Biochemist: A tryptophan on one helix, with a lysine a turn away, marks this site on a bacterial DUF1638 domain-containing protein. The target sequence is MEEKAVLVVCESIAPEIEKLAPEHLDVRVLEFGLHNHPDKLNERLRGCLAEIEEDGSYEVALLGYGLCSEGIVGLKPQRVKLVIPRTDDCIALFLGSRERYLEESRREPGTFYLTKGWIEHGETPLAVYNREVPWVKKYPPEKAHWLAREVMRNYRRVALIDTGAYDLTAYEEYARKTAETFNMKYEVIPGSLNLLEKLLAGHWDGNFLVIEPGQEVKREMFY

The starting design, an 84-residue minibinder, is MKEEIKEMLLSIVEDDEEFYENYESILDMILDDDDIKFESPEEQINDLLHVFKLRFSISNKSDEEFNELLRELKDEVEKMRRRR

The predicted pose of the binder on its target:
Amino acid sequence: MEEKAVLVVCESIAPEIEKLAPEHLDVRVLEFGLHNHPDKLNERLRGCLAEIEEDGSYEVALLGYGLCSEGIVGLKPQRVKLVIPRTDDCIALFLGSRERYLEESRREPGTFYLTKGWIEHGETPLAVYNREVPWVKKYPPEKAHWLAREVMRNYRRVALIDTGAYDLTAYEEYARKTAETFNMKYEVIPGSLNLLEKLLAGHWDGNFLVIEPGQEVKREMFY
Amino acid sequence: MKEEIKEMLLSIVEDDEEFYENYESILDMILDDDDIKFESPEEQINDLLHVFKLRFSISNKSDEEFNELLRELKDEVEKMRRRR
Repeated sequence: MEEKAVLVVCESIAPEIEKLAPEHLDVRVLEFGLHNHPDKLNERLRGCLAEIEEDGSYEVALLGYGLCSEGIVGLKPQRVKLVIPRTDDCIALFLGSRERYLEESRREPGTFYLTKGWIEHGETPLAVYNREVPWVKKYPPEKAHWLAREVMRNYRRVALIDTGAYDLTAYEEYARKTAETFNMKYEVIPGSLNLLEKLLAGHWDGNFLVIEPGQEVKREMFY
Repeated sequence: MKEEIKEMLLSIVEDDEEFYENYESILDMILDDDDIKFESPEEQINDLLHVFKLRFSISNKSDEEFNELLRELKDEVEKMRRRR
């Protein structure tokens, strides 16, 4: 890519970015969990975009985010081109396309997806079950077990996504233990780095939104 | 059951059929279970909302709307704790 770019991503995809990002690409990582708080995600992204444009050295801002419950709607660059994958959330980024995500969801709607980033930084059901999340520690073990099982009640499969970015071995054991603990089916499903590779390489086909300076991101652009 | 708390939580749930089937057990565990020692009504409400986010699809609210809901929930939980 000839244009000077900066990438803004969620901590959940940091392992994949570490594999793919060229050494000189500036990367800004936002904390895990913002996708559960769309207004906070929007505020943080607006702040990042403002800082990027104030710096003045970048021509392009790349987002490793999809629509994310509309957390990205309303962003409006003033000086940079803003590039966004046309996906609903980060699961599609790990799977390589929105179509692949919809196919997996239709095949098993009750899927709890896992990746390295989610296992290491997320509040997983197994972490709740084992009282490893700070707010759960006040609960007796049997209450924590009940709570974790209630959260997982409508799930039928734990799917570990193999994006190819890292050695999966340590995370397979965690994912299998999750499935065993909650009496669910365990699968490793193939992921893909393809969307992320295209994003970083500047190969922005119809799977991306390219927002020119002065244009505002709108929900309708993702459909 | 605490109907006012139920109605407030229902206002943020995107799929209310699932809410009606299972909300009472979650409310009872967090609001009525004295095996769990909460240091404040605010902590109790934060746990309740956290569990709801994990268990139910909830609608997005502006920060202002969400803060108002938190204040109303805190008031109701304080009323319940005084009755004990």

Structural biologist: That tryptophan is the target's W135, and the lysine is K138. Every structure and binding change we discuss is a computational prediction, not an observation.

Biochemist: Take the binder mutant D47W/H50V/R55H/D63H. In helix 3, D47 touches target W135, salt-bridges K138 and hydrogen-bonds Y139; H50 hydrogen-bonds E123 and W135; R55 pairs with E150. Loop residue D63 has no steady partner. Is this predicted to make a better binder?

Structural biologist: No, a far worse one, with no reliable placement on the target. Losing charge pairs and hydrogen bonds together probably hurts, though no single substitution can be blamed.

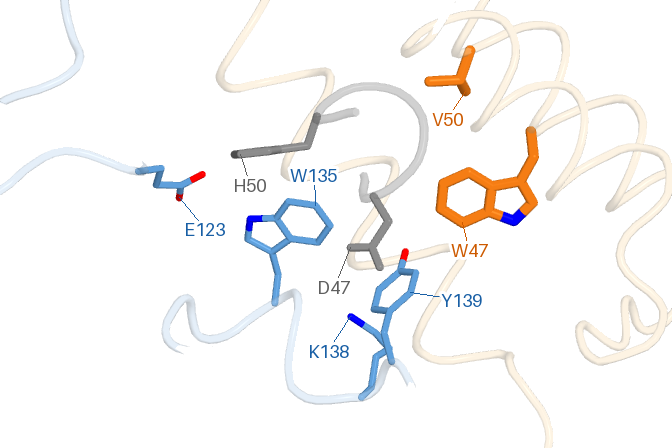
D47W and H50V, overlaid on the earlier pose near target E123, W135, K138 and Y139, with old side chains gray, new ones orange and target residues blue. The close-ups each come from a single predicted structure, whose polar contacts are dashed; the description keeps to bonds found in a majority of the models.

Biochemist: In E18N/I30L/F38E, loop residue E18 hydrogen-bonds target N154, I30 in helix 2 grazes Y139, and loop residue F38 rests against K138. Is it predicted to bind worse than the starting design?

Structural biologist: Yes, far worse, and its position is uncertain. Glutamate might complement a lysine's charge, but it may poorly replace a ring lying along the lysine's hydrocarbon stem.

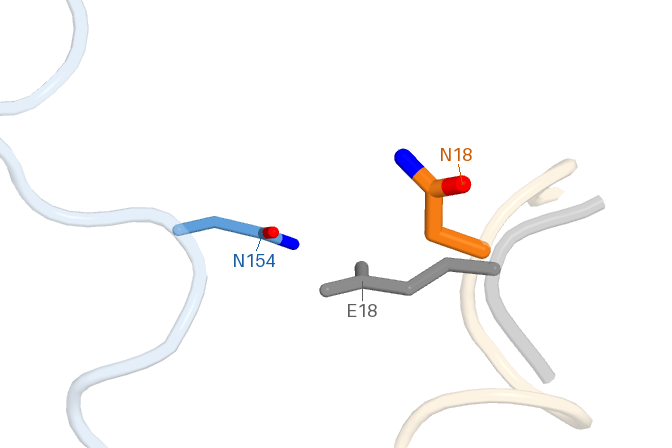
E18N, overlaid on the earlier pose beside target N154.

Biochemist: With I26A/F38H/D47E/K61R, F38 and D47 change again. I26 in helix 2 lies against target E150, and loop residue K61 has no regular contact. Is predicted binding lower or higher?

Structural biologist: Much lower, without a dependable pose. D47E keeps the charge but lengthens its reach, while I26A removes hydrophobic bulk. Either could matter, as could F38H.

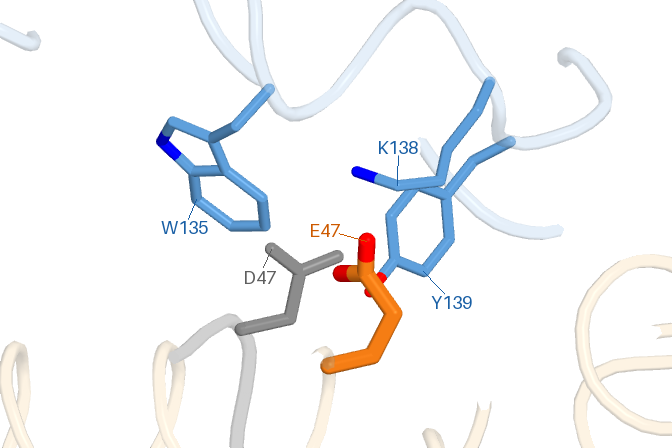
D47E, overlaid on the earlier pose with target W135, K138 and Y139.

Biochemist: E43 in helix 3 salt-bridges target K138, and R55 pairs with E150 while sitting near the like-charged R153. Would E43I/R55E strengthen the modelled grip?

Structural biologist: No, it weakens it greatly, and no clear complex emerges. Glutamate at 55 might suit R153, but it would face the acidic E150, and isoleucine cannot pair with K138.

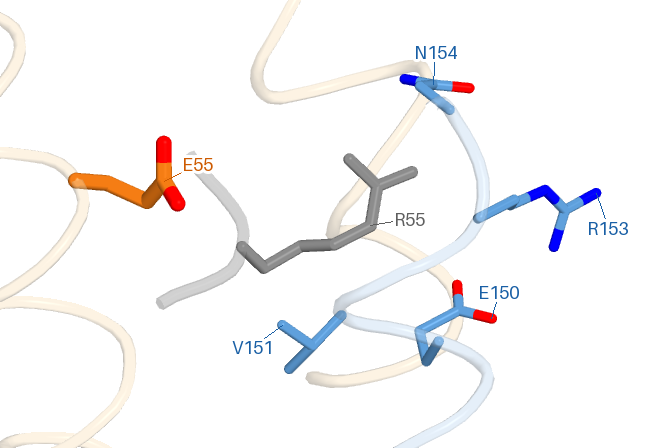
R55E, overlaid on the earlier pose among target E150, V151, R153 and N154.

Biochemist: I30V/E43P/D47F/S62G replaces both acids that pair with target K138, trims I30 near Y139, and changes loop residue S62, which has no steady partner. How does predicted recognition change?

Structural biologist: It worsens sharply, leaving the binding mode unresolved. Neither proline nor phenylalanine balances the lysine's charge, and proline may also disturb helix 3.

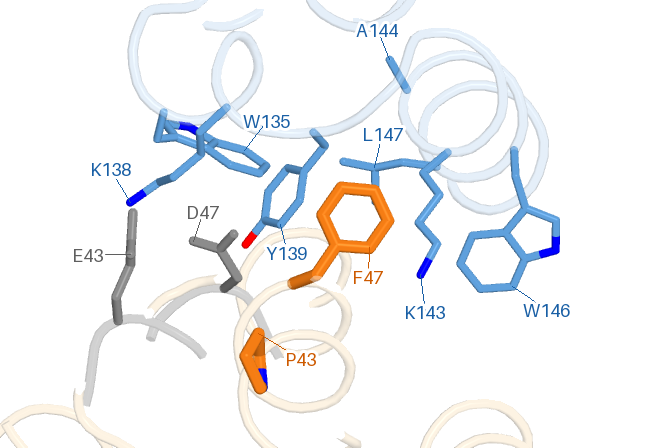
D47F and E43P near target W135, K138 and Y139.

Biochemist: E43R/K53I reverses the charge facing target K138 and replaces K53, a helix 3 residue without a lasting contact. Does that give a better binder in the prediction?

Structural biologist: No, a much worse one, with no trustworthy pose. Repulsion between the new arginine and K138 is plausible, although K53I may contribute. The starting design remains the current lead.

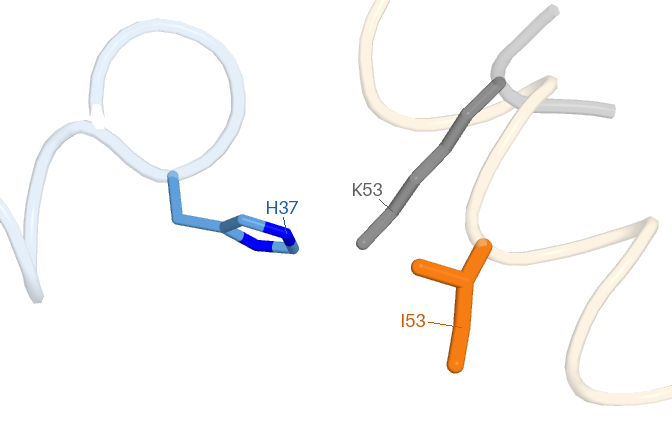
K53I, overlaid on the earlier pose near target H37.

Biochemist: In N22G/F56Y, N22 of helix 2 hydrogen-bonds target R153, while F56 of helix 3 has no consistent contact. Is this mutant expected to bind worse than the current lead?

Structural biologist: No, better, and both substitutions carry forward. G22 only brushes target E150 and Y56 still has no steady partner, but binder E21 gains a salt bridge to R153, and E18's backbone hydrogen-bonds N154. Removing the asparagine may let that stretch settle differently, though I cannot separate the two substitutions.

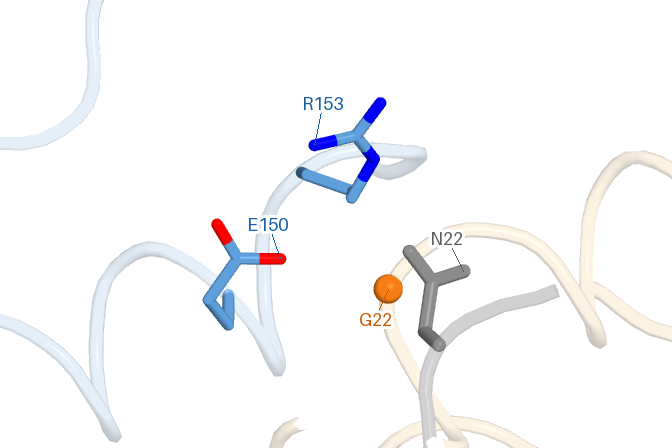
N22G beside target E150 and R153.

Biochemist: Binder loop residue I36 nestles against target K138 and Y139. Is computed binding lower or higher after I36L alone?

Structural biologist: Lower, and the pose becomes uncertain. Leucine is equally large and similarly hydrophobic, so the likely issue is shape: isoleucine branches closer to the backbone, which may fit this surface or steady the loop.

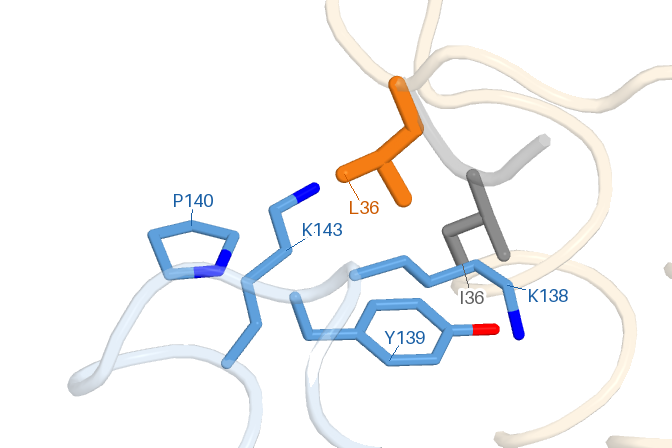
I36L near target K138, Y139, P140 and K143.

Biochemist: In helix 2, S25 touches target W146, and M29 contacts Y139, K143, W146 and L147. F38 and E43 both meet K138. Would S25L/M29F/F38W/E43Y tighten the predicted grip?

Structural biologist: No, it loosens it considerably, with no convincing placement. The larger rings may crowd the interface, and E43's charge pair is forfeited too.

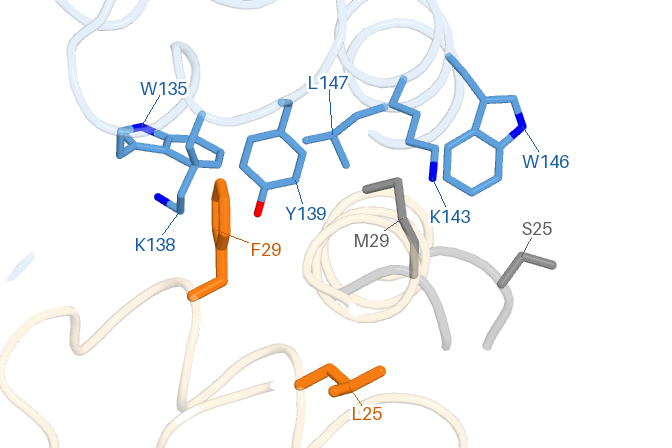
M29F and S25L, overlaid on the earlier pose near target Y139, K143, W146 and L147.

Biochemist: Consider I26W/K37M/E64L/N67D. I26 now sits among target W146, L147, E150 and V151, and loop residue K37 skims K138. In helix 4, E64 lightly touches E70 and R219, while N67 hydrogen-bonds the backbone of S69 and contacts E70. What happens to modelled recognition?

Structural biologist: It becomes far worse, and the binder has no well-defined position. Tryptophan may be too large for I26's niche, and D67 would put an acid beside target E70.

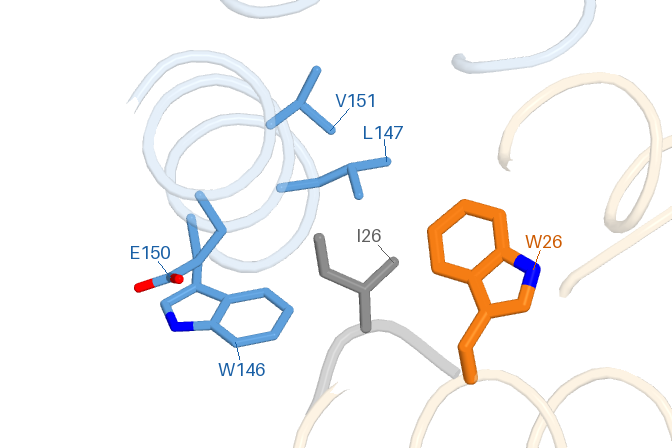
I26W, overlaid on the earlier pose against target W146, L147, E150 and V151.

Biochemist: M29E/H50R/F66L changes the methionine by target W146 and L147, the histidine that bonds to E123 and touches W135, and a helix 4 phenylalanine that grazes S69. Is the predicted result a better binder?

Structural biologist: No, a worse one, lacking a reliable pose. A carboxylate at 29 may be costly beside those hydrophobic side chains, even with K143 nearby, but the effects are entangled.

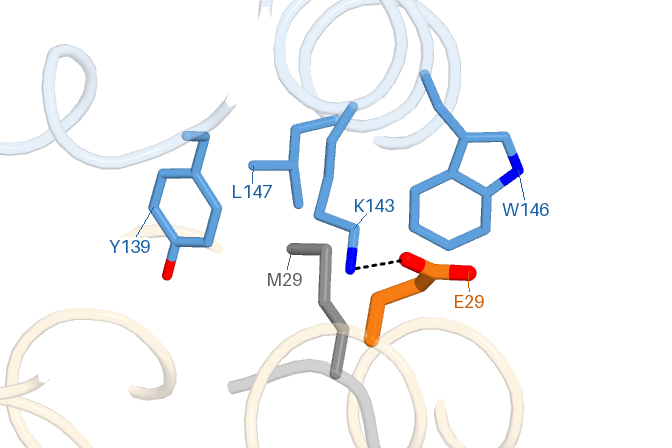
M29E among target Y139, K143, W146 and L147.

Biochemist: H50R/R55K/I58Q/S59D lies wholly in helix 3. H50 meets target E123 and W135, R55 contacts E150's backbone and V151, I58 rests on G110, N154 and Y155, and S59 has no steady partner. Is its predicted binding worse than the current lead's?

Structural biologist: No, it is better, and all the substitutions are kept. R50 stays against W135 but loses the E123 bond. K55 retains the E150 and V151 contacts, and its backbone bonds to Y155, which D59 just touches. Q58 lies against F112 and Y113, bonding to Y113's backbone and, through its own backbone, to Y101. Binder L54 gains target P125, although E18, S57 and D63 lose contacts.

Glutamine's amide may help by satisfying backbone groups on a target strand, which isoleucine cannot do. H50R is evidently tolerable here, so it may not explain the previous mutant's decline.

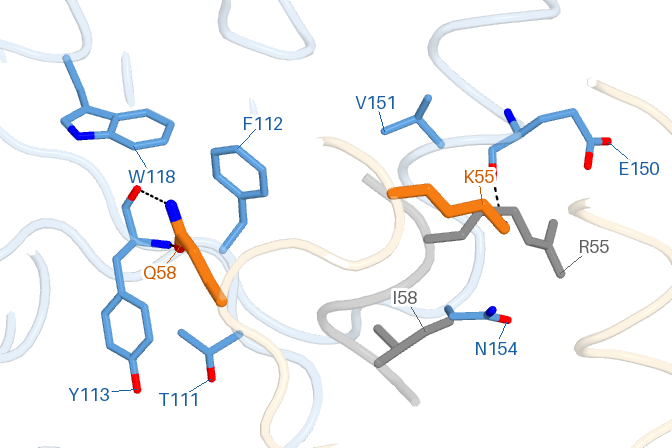
I58Q and R55K, with the old binder overlaid on the new pose, near target F112, Y113, E150 and V151.

Biochemist: E43Q/D47E makes conservative changes to both partners of target K138, with D47 also touching W135 and Y139. Is binding predicted to be lower or higher?

Structural biologist: Far lower, with no settled pose. Glutamine removes one charge and glutamate moves the other outward. This suggests the site needs both charge and precise reach, although neither substitution appears alone.

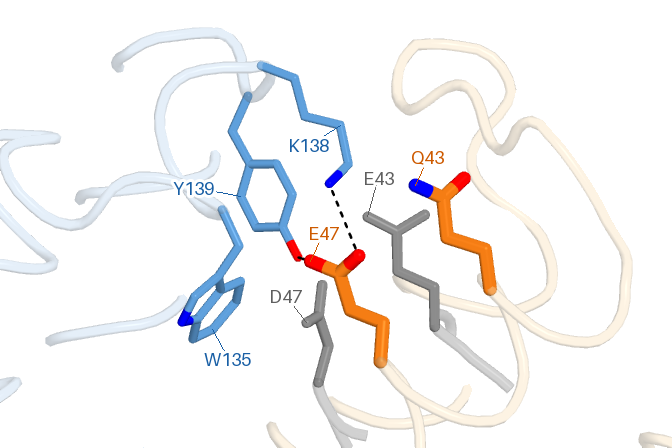
D47E and E43Q by target W135, K138 and Y139.

Biochemist: S25 in helix 2 touches only target W146. Would S25R strengthen the computed grip?

Structural biologist: Yes, it does, and it joins the current lead. R25 lies against W146, E150 and R153 and forms a salt bridge with E150. That pairing and the longer side chain's packing apparently outweigh the nearby positive charge of R153.

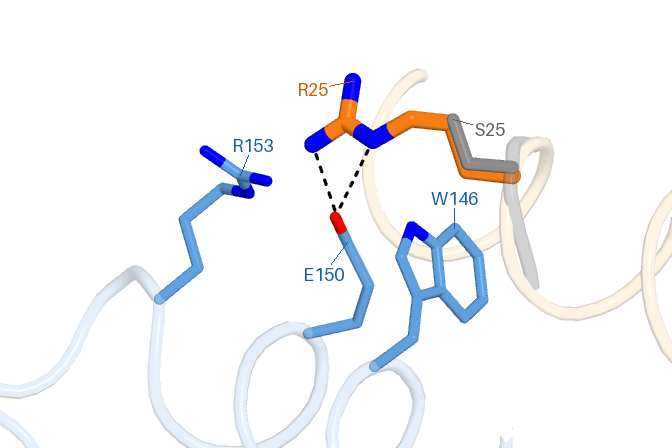
S25R with target W146, E150 and R153.

Biochemist: In M29A/K61S/K74D, M29 contacts target Y139, K143, W146 and L147, loop residue K61 has no steady partner, and K74 in helix 4 salt-bridges D39. How does this alter predicted recognition?

Structural biologist: It improves, and the mutant becomes the current lead. A29 still touches W146, and its backbone hydrogen-bonds K143. S61 bonds to D89 and makes a backbone-to-backbone bond with S69, while D74 exchanges the D39 pairing for a hydrogen bond to H37. Binder S62 gains D88 and R219, and K55 salt-bridges E150, though Q58 and D59 lose bonds to Y155.

Smaller side chains may let the backbone approach more closely, which neither phenylalanine nor glutamate at 29 would encourage. The credit belongs to the combination.

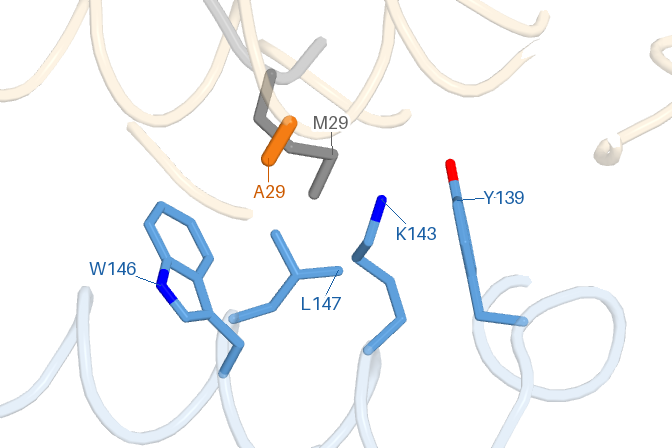
M29A near target Y139, K143, W146 and L147.

Biochemist: Which design is best overall?

Structural biologist: That last mutant, predicted to bind far better than the starting design, with a confidently modelled interface. Its sequence is MKEEIKEMLLSIVEDDEEFYEGYERILDAILDDDDIKFESPEEQINDLLRVFKLKYSQDNSSDEEFNELLRELDDEVEKMRRRR

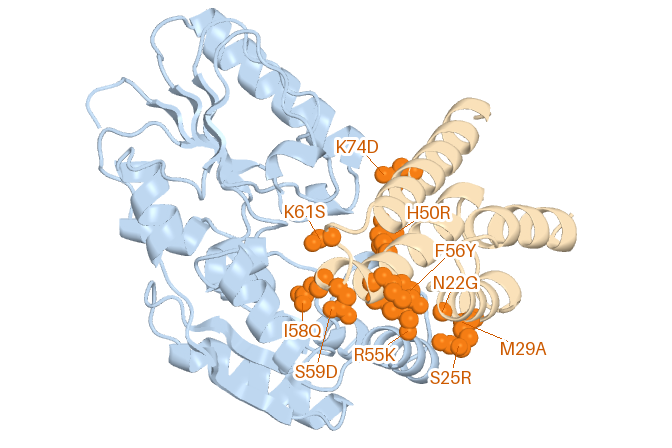
The final complex, with the target pale blue, the binder pale orange and side chains that differ from the start as orange spheres.

Biochemist: So what does this target want from a binder?

Structural biologist: The predictions favor binder E43 and D47 pairing with target K138, with I36 and F38 against K138 and Y139. Hydrophobic I26, V51 and L54 cover E150, L147 and V151, and R50 rests on W135. Positive side chains at 25 and 55 suit E150. Glutamine at 58 suits the strand at Y113, and small residues at 29 and 61 allow backbone hydrogen bonds.

They disfavor leucine at 36 and, less certainly because those substitutions come in groups, replacing either acid at 43 or 47, changing F38, putting large rings at 26 or 29, or placing an acid at 29 or 55. The clearest single substitutions teach preserving isoleucine's shape at 36 and reaching target E150 with arginine at 25.